Side-chain changes in a nanobody designed against an actinomycete oxidoreductase

The target was an LLM class flavin-dependent oxidoreductase from Actinomycetes.

Target sequence: MRLGFLTHVQGRGDDPARIYRDAQELFVVADELGFDVGWVAQHHVPLGGGGLPSPWTFLAYAAARTKRIRLGTAITVLPLEDPIRLAEDVSVVDTLSGGRVELGVGVEGALRRFHSFYGHPDQIVTELRRERLPDPKHREHENE

Starting nanobody, numbered sequentially along the chain: EVQLVESGGGLVQAGGSLRLSCVASGITFSDYILAWYRQPPGNERDWVATIENEFTLYADSVKGRFTVSRDNAKNTLYLQMNSLEPEDTATYYCWDRKRKIWGQGTLVTVSS

Every structure and binding outcome described here came from computation rather than experiment.

The first mutant, Phe55Tyr+Arg97Val, altered the binder's CDR2 and CDR3 loops. Neither original residue had assignable contacts, because the starting design could not be placed reliably on the target. The pair was predicted to diminish binding. The mutant's placement was also uncertain, leaving no structural explanation, and the starting design remained the parent, the sequence on which further edits were made.

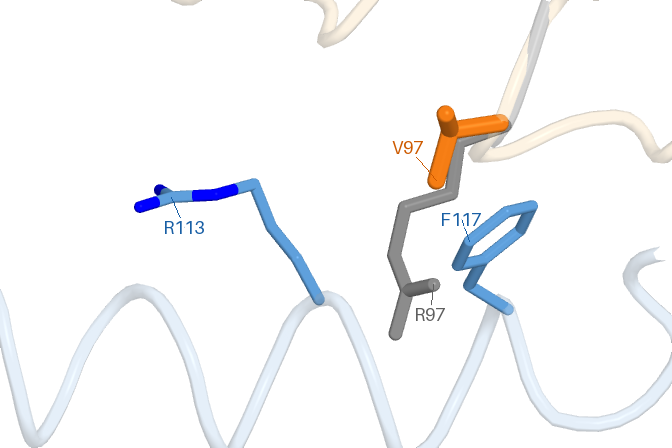
Arg97Val near target Arg113 and Phe117, with the old binder laid onto the new pose, the old side chain gray, the new one orange and target residues blue. Throughout, dashed lines are the polar contacts of just the one model drawn; the discussion ignores those that don't recur across predictions.

Glu52Leu+Glu54Ser replaced two acidic CDR2 residues, again without defined partners. The modelled interface improved greatly, and this mutant became the parent. Leu52 packed against Asp22 and Glu25 on a target helix, while Ser54 grazed target Gln10. Removing negative charge probably eased the approach to this acidic helix, although the two edits were not tested apart.

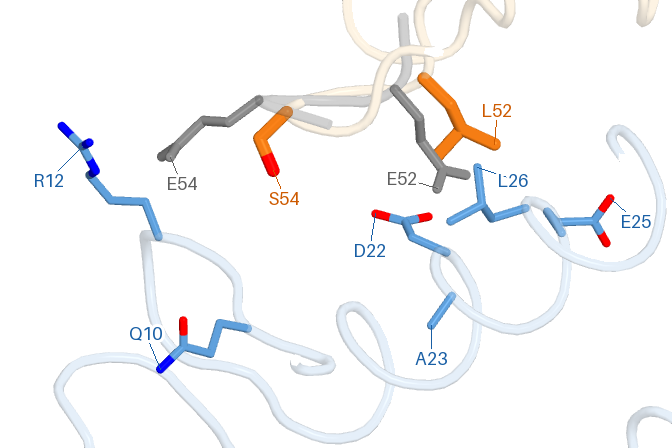
Glu52Leu+Glu54Ser with target Gln10, Arg12, Asp22, Ala23, Glu25 and Leu26.

In CDR1, Phe29Ser removed an aromatic ring that had no consistent contact with the target. The edit was predicted to boost binding and was carried forward. Ser29 had no lasting partner either, so contacts did not explain the gain; an effect on loop shape was one possibility.

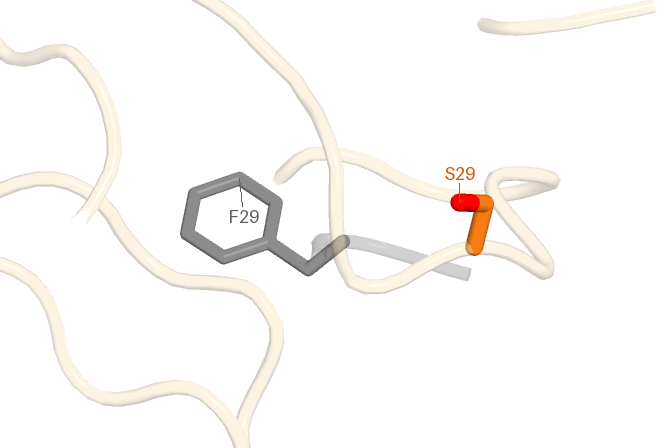
Phe29Ser, with the old binder laid onto the new pose and no target residue near enough to draw.

Leu52Asn+Leu57Val changed the leucine lying against target Asp22 and Glu25, and another CDR2 leucine nestled among target Phe5, Leu26, Ala30 and Phe35. The modelled interface deteriorated, and the parent was kept. Asn52 hydrogen-bonded to the backbone of target Asp22 and, through its own backbone, to target Arg12, but Val57 reached only Leu26. Binder Asn53 also lost its hold on target Asp22, and binder Arg97 its salt bridge to target Glu25. Poorer filling of the hydrophobic patch by valine may have contributed.

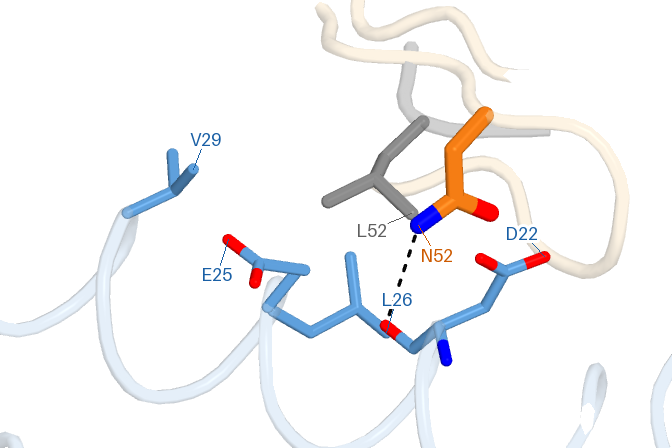
Leu52Asn beside target Asp22, Glu25, Leu26 and Val29.

Ser30Glu+Phe55Leu involved a CDR1 serine that brushed target Arg18 and a ring that rested on target Asp22, Ala23 and Leu26. Together the edits were predicted to diminish binding, and neither was retained. Glu30 still only skimmed Arg18, and Leu55 kept the ring's partners. Leucine perhaps covered them less fully, but the contacts offered no clear cause.

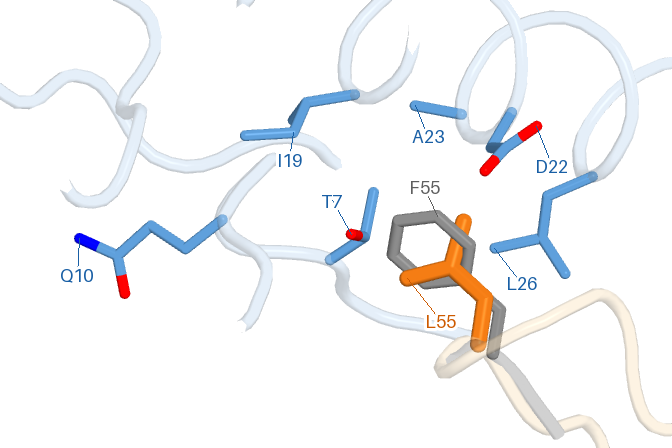
Phe55Leu among target Thr7, Gln10, Ile19, Asp22, Ala23 and Leu26.

Both edits in Thr50Leu+Asn53Ala lay in CDR2, where Thr50 lightly touched target Val29 and Leu33, and Asn53 packed against and hydrogen-bonded to target Asp22. The pair was set aside because the modelled interface deteriorated. Leu50 packed against Val29, and Ala53 stayed beside Asp22 without the hydrogen bond. Added bulk at position 50 or a smaller contact surface at 53 could have been responsible.

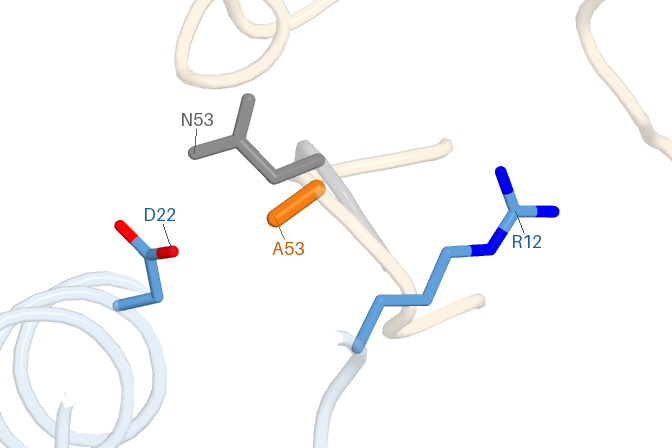
Asn53Ala with target Arg12 and Asp22.

Leu57Asp put a carboxylate in place of the leucine contacting target Phe5, Leu26, Ala30 and Phe35. This single edit was predicted to diminish binding sharply and was discarded. The binder no longer had a dependable placement. Burying a charge among nonpolar side chains strips away its water without supplying a partner, which was the likely penalty here.

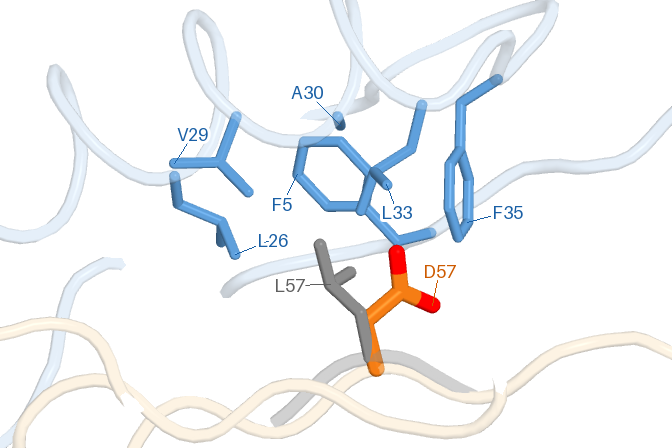
Leu57Asp laid onto the parent's pose, with target Phe5, Leu26, Val29, Ala30, Leu33 and Phe35.

Phe55Ser+Tyr58Trp removed the ring on target Asp22, Ala23 and Leu26 and enlarged a CDR2 residue in glancing contact with target Leu3 and Phe35. The modelled interface deteriorated, so the parent stood. Ser55 retained only Leu26, Trp58 remained peripheral, and binder Leu52 shifted from target Asp22 toward Leu26 and Val29. Packing lost at position 55 seemed the likelier cause, though it was not isolated.

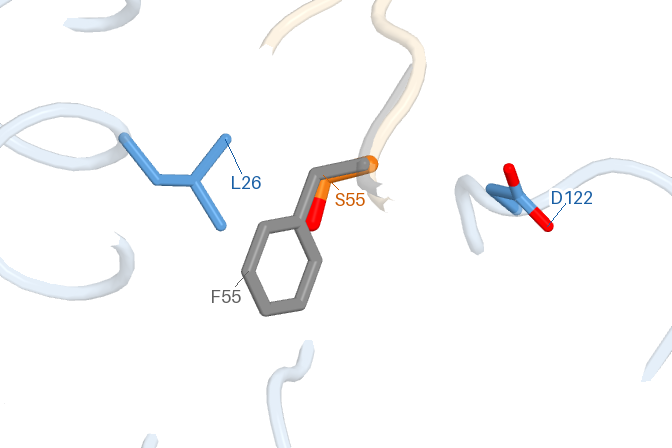
Phe55Ser with target Leu26 and Asp122, the old binder laid onto the new pose.

In Leu52Ile+Asn53Ser, the outgoing leucine touched target Asp22 and Glu25, and the asparagine hydrogen-bonded to Asp22. Predicted to boost binding, the pair was adopted into the parent. Ile52 kept the leucine's contacts and added target Leu26 and Val29, while Ser53 preserved the hydrogen bond. Isoleucine branches closer to the backbone, a shape that apparently fitted this face of the helix better.

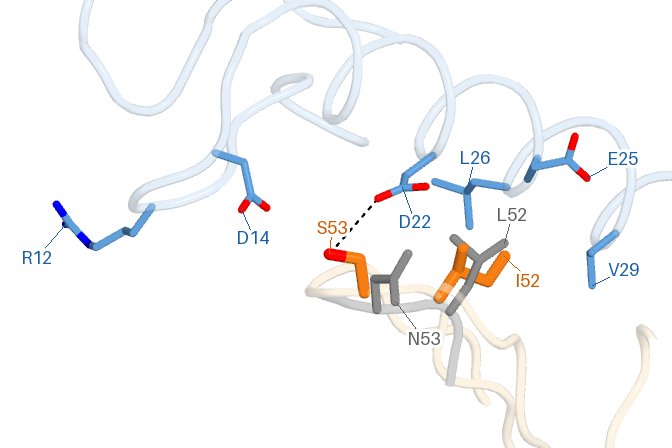
Leu52Ile+Asn53Ser with target Arg12, Asp14, Asp22, Glu25, Leu26 and Val29.

Asp31Leu+Leu57Lys altered a CDR1 aspartate at the edge of target Arg18, along with the leucine seated on target Phe5, Leu26, Ala30 and Phe35. The modelled interface deteriorated severely, and both edits were dropped. No reliable binding arrangement remained. A contribution from Leu31 could not be excluded, but the resemblance to Leu57Asp suggested that the hydrophobic patch accepted neither sign of charge.

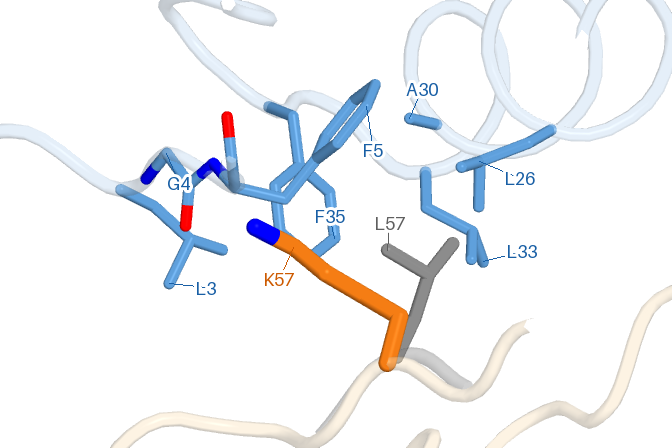
Leu57Lys laid onto the parent's pose, with target Leu3, Gly4, Phe5, Leu26, Ala30, Leu33 and Phe35.

Ser53Asn+Lys100Asn exchanged the serine bonded to target Asp22 and a CDR3 lysine with no regular partner. Predicted binding was about the same, and the parent was retained. Asn53 hydrogen-bonded to target Arg18 as well as Asp22, while Asn100 made no persistent contact. The added bond may have done little more than replace one to water.

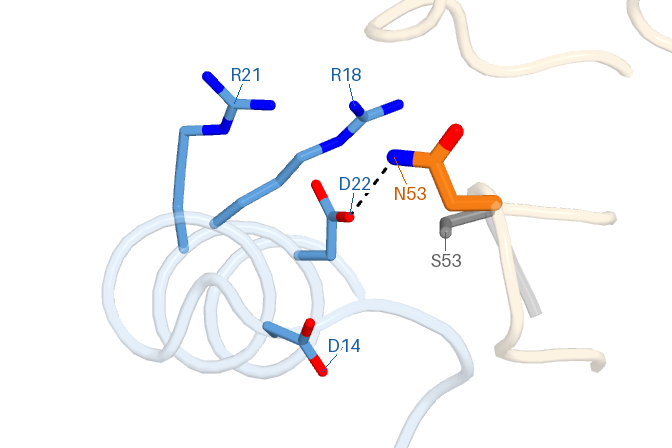
Ser53Asn with target Asp14, Arg18, Arg21 and Asp22.

Asp31Arg+Arg97Tyr reversed the charge next to target Arg18 and replaced an arginine that lay across target Val29, forming salt bridges with Glu25 and Glu32. The combination was predicted to diminish binding greatly and was not kept. Tyr97 packed against Val29 and Glu32 and hydrogen-bonded to the latter, while Arg31 sat near the likewise positive target Arg21. New contacts from binder Thr56 to target Asn143 and binder Lys63 to target His141 did not compensate. Lost salt bridges and added repulsion were both plausible causes.

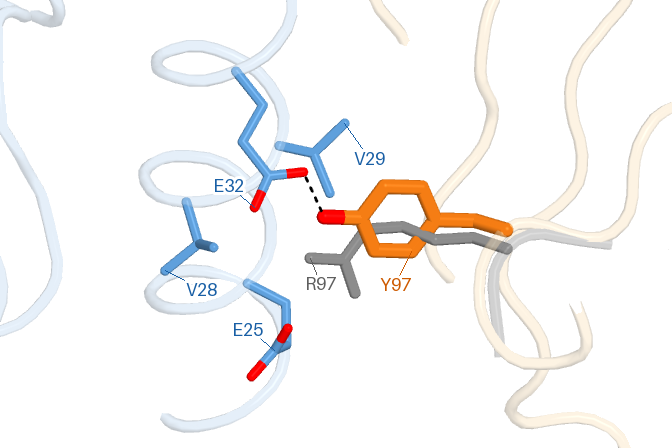
Arg97Tyr with target Glu25, Val28, Val29 and Glu32.

Ile33Trp enlarged a CDR1 residue that leaned on target Glu25. The modelled interface held roughly level, and the edit was not taken up. Trp33 kept that contact and hydrogen-bonded to target Asp22, but binder Ile52 lost target Leu26 and Val29. Like charges also drew together, binder Asp31 with target Asp22 and binder Lys98 with target Arg21. Gains and losses appeared to cancel.

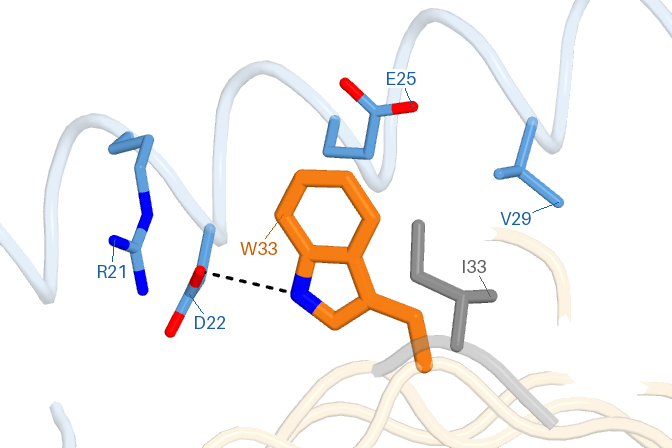
Ile33Trp with target Arg21, Asp22, Glu25 and Val29.

Ile52Leu restored leucine where isoleucine spanned target Asp22, Glu25, Leu26 and Val29. With this edit alone the modelled interface deteriorated, so isoleucine stayed. Leu52 reached only Asp22 and Glu25, supporting the inference that isoleucine's advantage in this parent lay in its additional nonpolar packing.

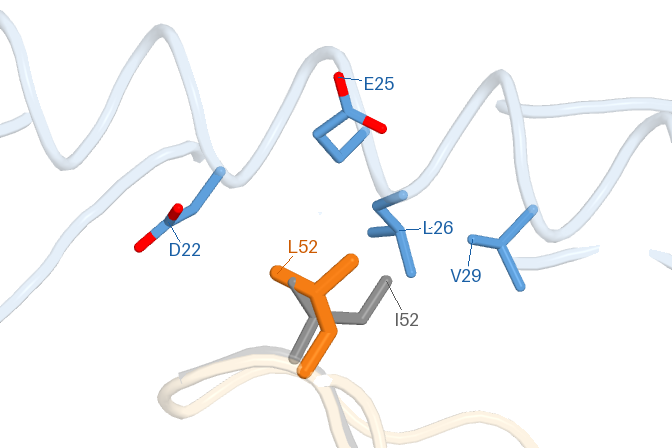
Ile52Leu against target Asp22, Glu25, Leu26 and Val29.

Ser53Asn was then made alone, at the serine that packed against and hydrogen-bonded to target Asp22. It left predicted binding essentially unchanged, and serine was kept. Asn53 made a hydrogen bond to the same residue. The earlier gain from Leu52Ile+Asn53Ser therefore probably came mostly from position 52.

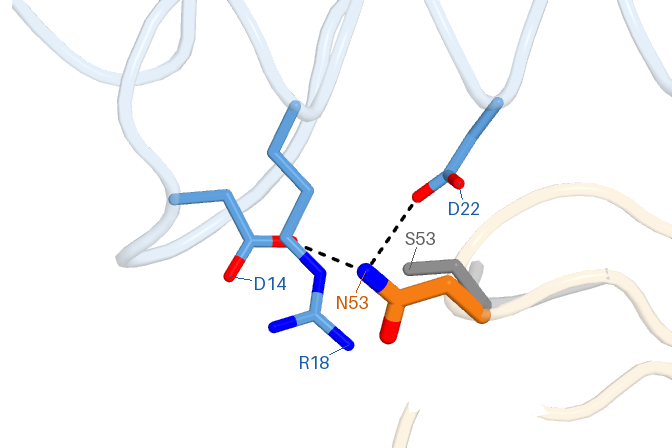
Ser53Asn with target Asp14, Arg18 and Asp22.

Ile33Trp+Ser53Asn combined edits at the residues contacting target Glu25 and Asp22, respectively. The modelled interface neither improved nor deteriorated appreciably, leaving the parent in place. Trp33 lay against target Arg21 and Glu25, Asn53 bonded to Asp22, and binder Thr50 gained packing on target Val29. Binder Ile52 again lost target Leu26 and Val29, suggesting that tryptophan redistributed contacts without a net benefit.

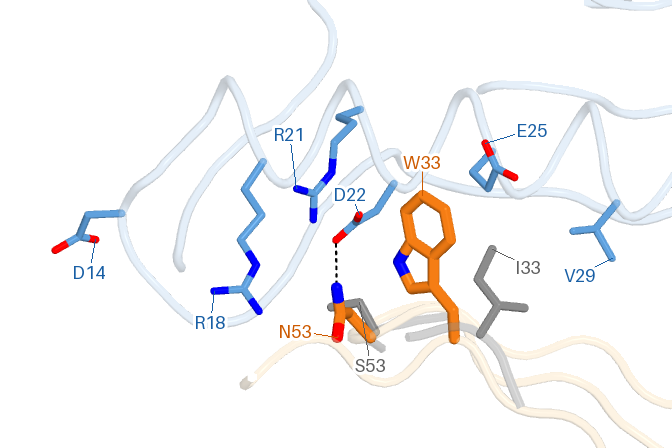
Ile33Trp+Ser53Asn with target Asp14, Arg18, Arg21, Asp22, Glu25 and Val29.

Ser53Tyr substituted a large aromatic side chain for the small hydrogen-bond partner of target Asp22. Little change in binding was predicted, and the edit was not carried forward. Tyr53 packed against target Asp22 and Glu25 without the hydrogen bond, implying that the bond was dispensable, at least when broader packing replaced it.

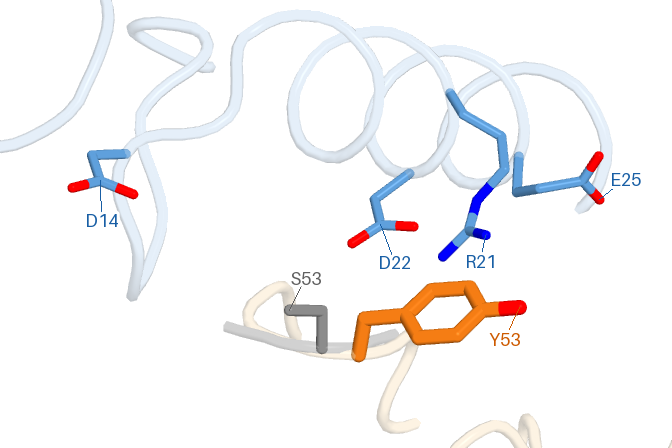
Ser53Tyr with target Asp14, Arg21, Asp22 and Glu25.

The best design overall carried Phe29Ser+Glu52Ile+Asn53Ser+Glu54Ser. Its interface was modelled with confidence, and it was predicted to bind far better than the starting nanobody.

Final sequence: EVQLVESGGGLVQAGGSLRLSCVASGITSSDYILAWYRQPPGNERDWVATIISSFTLYADSVKGRFTVSRDNAKNTLYLQMNSLEPEDTATYYCWDRKRKIWGQGTLVTVSS

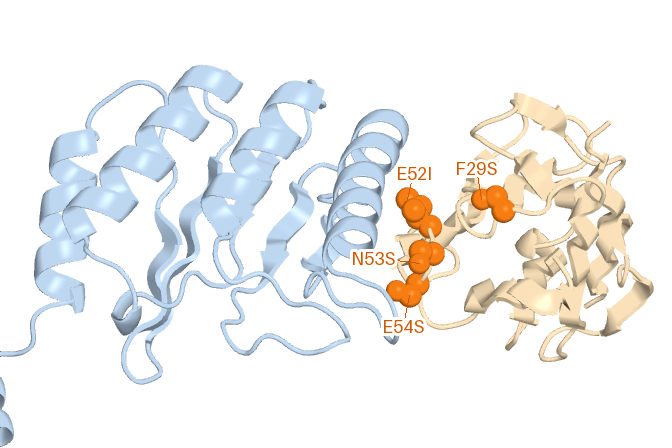
The whole final complex, with the target pale blue, the binder pale orange and side chains that differ from the start as orange spheres.

Taken together, the predictions favored a largely nonpolar CDR2 laid along the target helix from Asp22 to Leu33. Binder position 57 was best served by leucine, which filled the patch formed by target Phe5, Leu26, Ala30 and Phe35. Position 52 favored isoleucine over leucine, reaching from target Asp22 to Val29. Binder Phe55 covered target Val9, Asp22, Ala23 and Leu26; every mutant replacing it fared worse, though each carried a second edit. Framework Trp47 of the binder, which was never varied, added packing on target Leu33 and Phe35.

Around this core, the models favored keeping binder Arg97 opposite target Glu25 and Glu32, again on evidence from paired edits. Other binder positions were more permissive: 53 accepted serine, asparagine or tyrosine beside target Asp22, and 33 accepted isoleucine or tryptophan against target Glu25. Serine was preferred to phenylalanine at binder position 29, for no reason evident in the contacts. The predictions argued most strongly against charge at binder position 57. They also disfavored the glutamate pair at 52 and 54 and, less directly, smaller side chains at 55 and 57 or a positive residue at 31 close to target Arg21.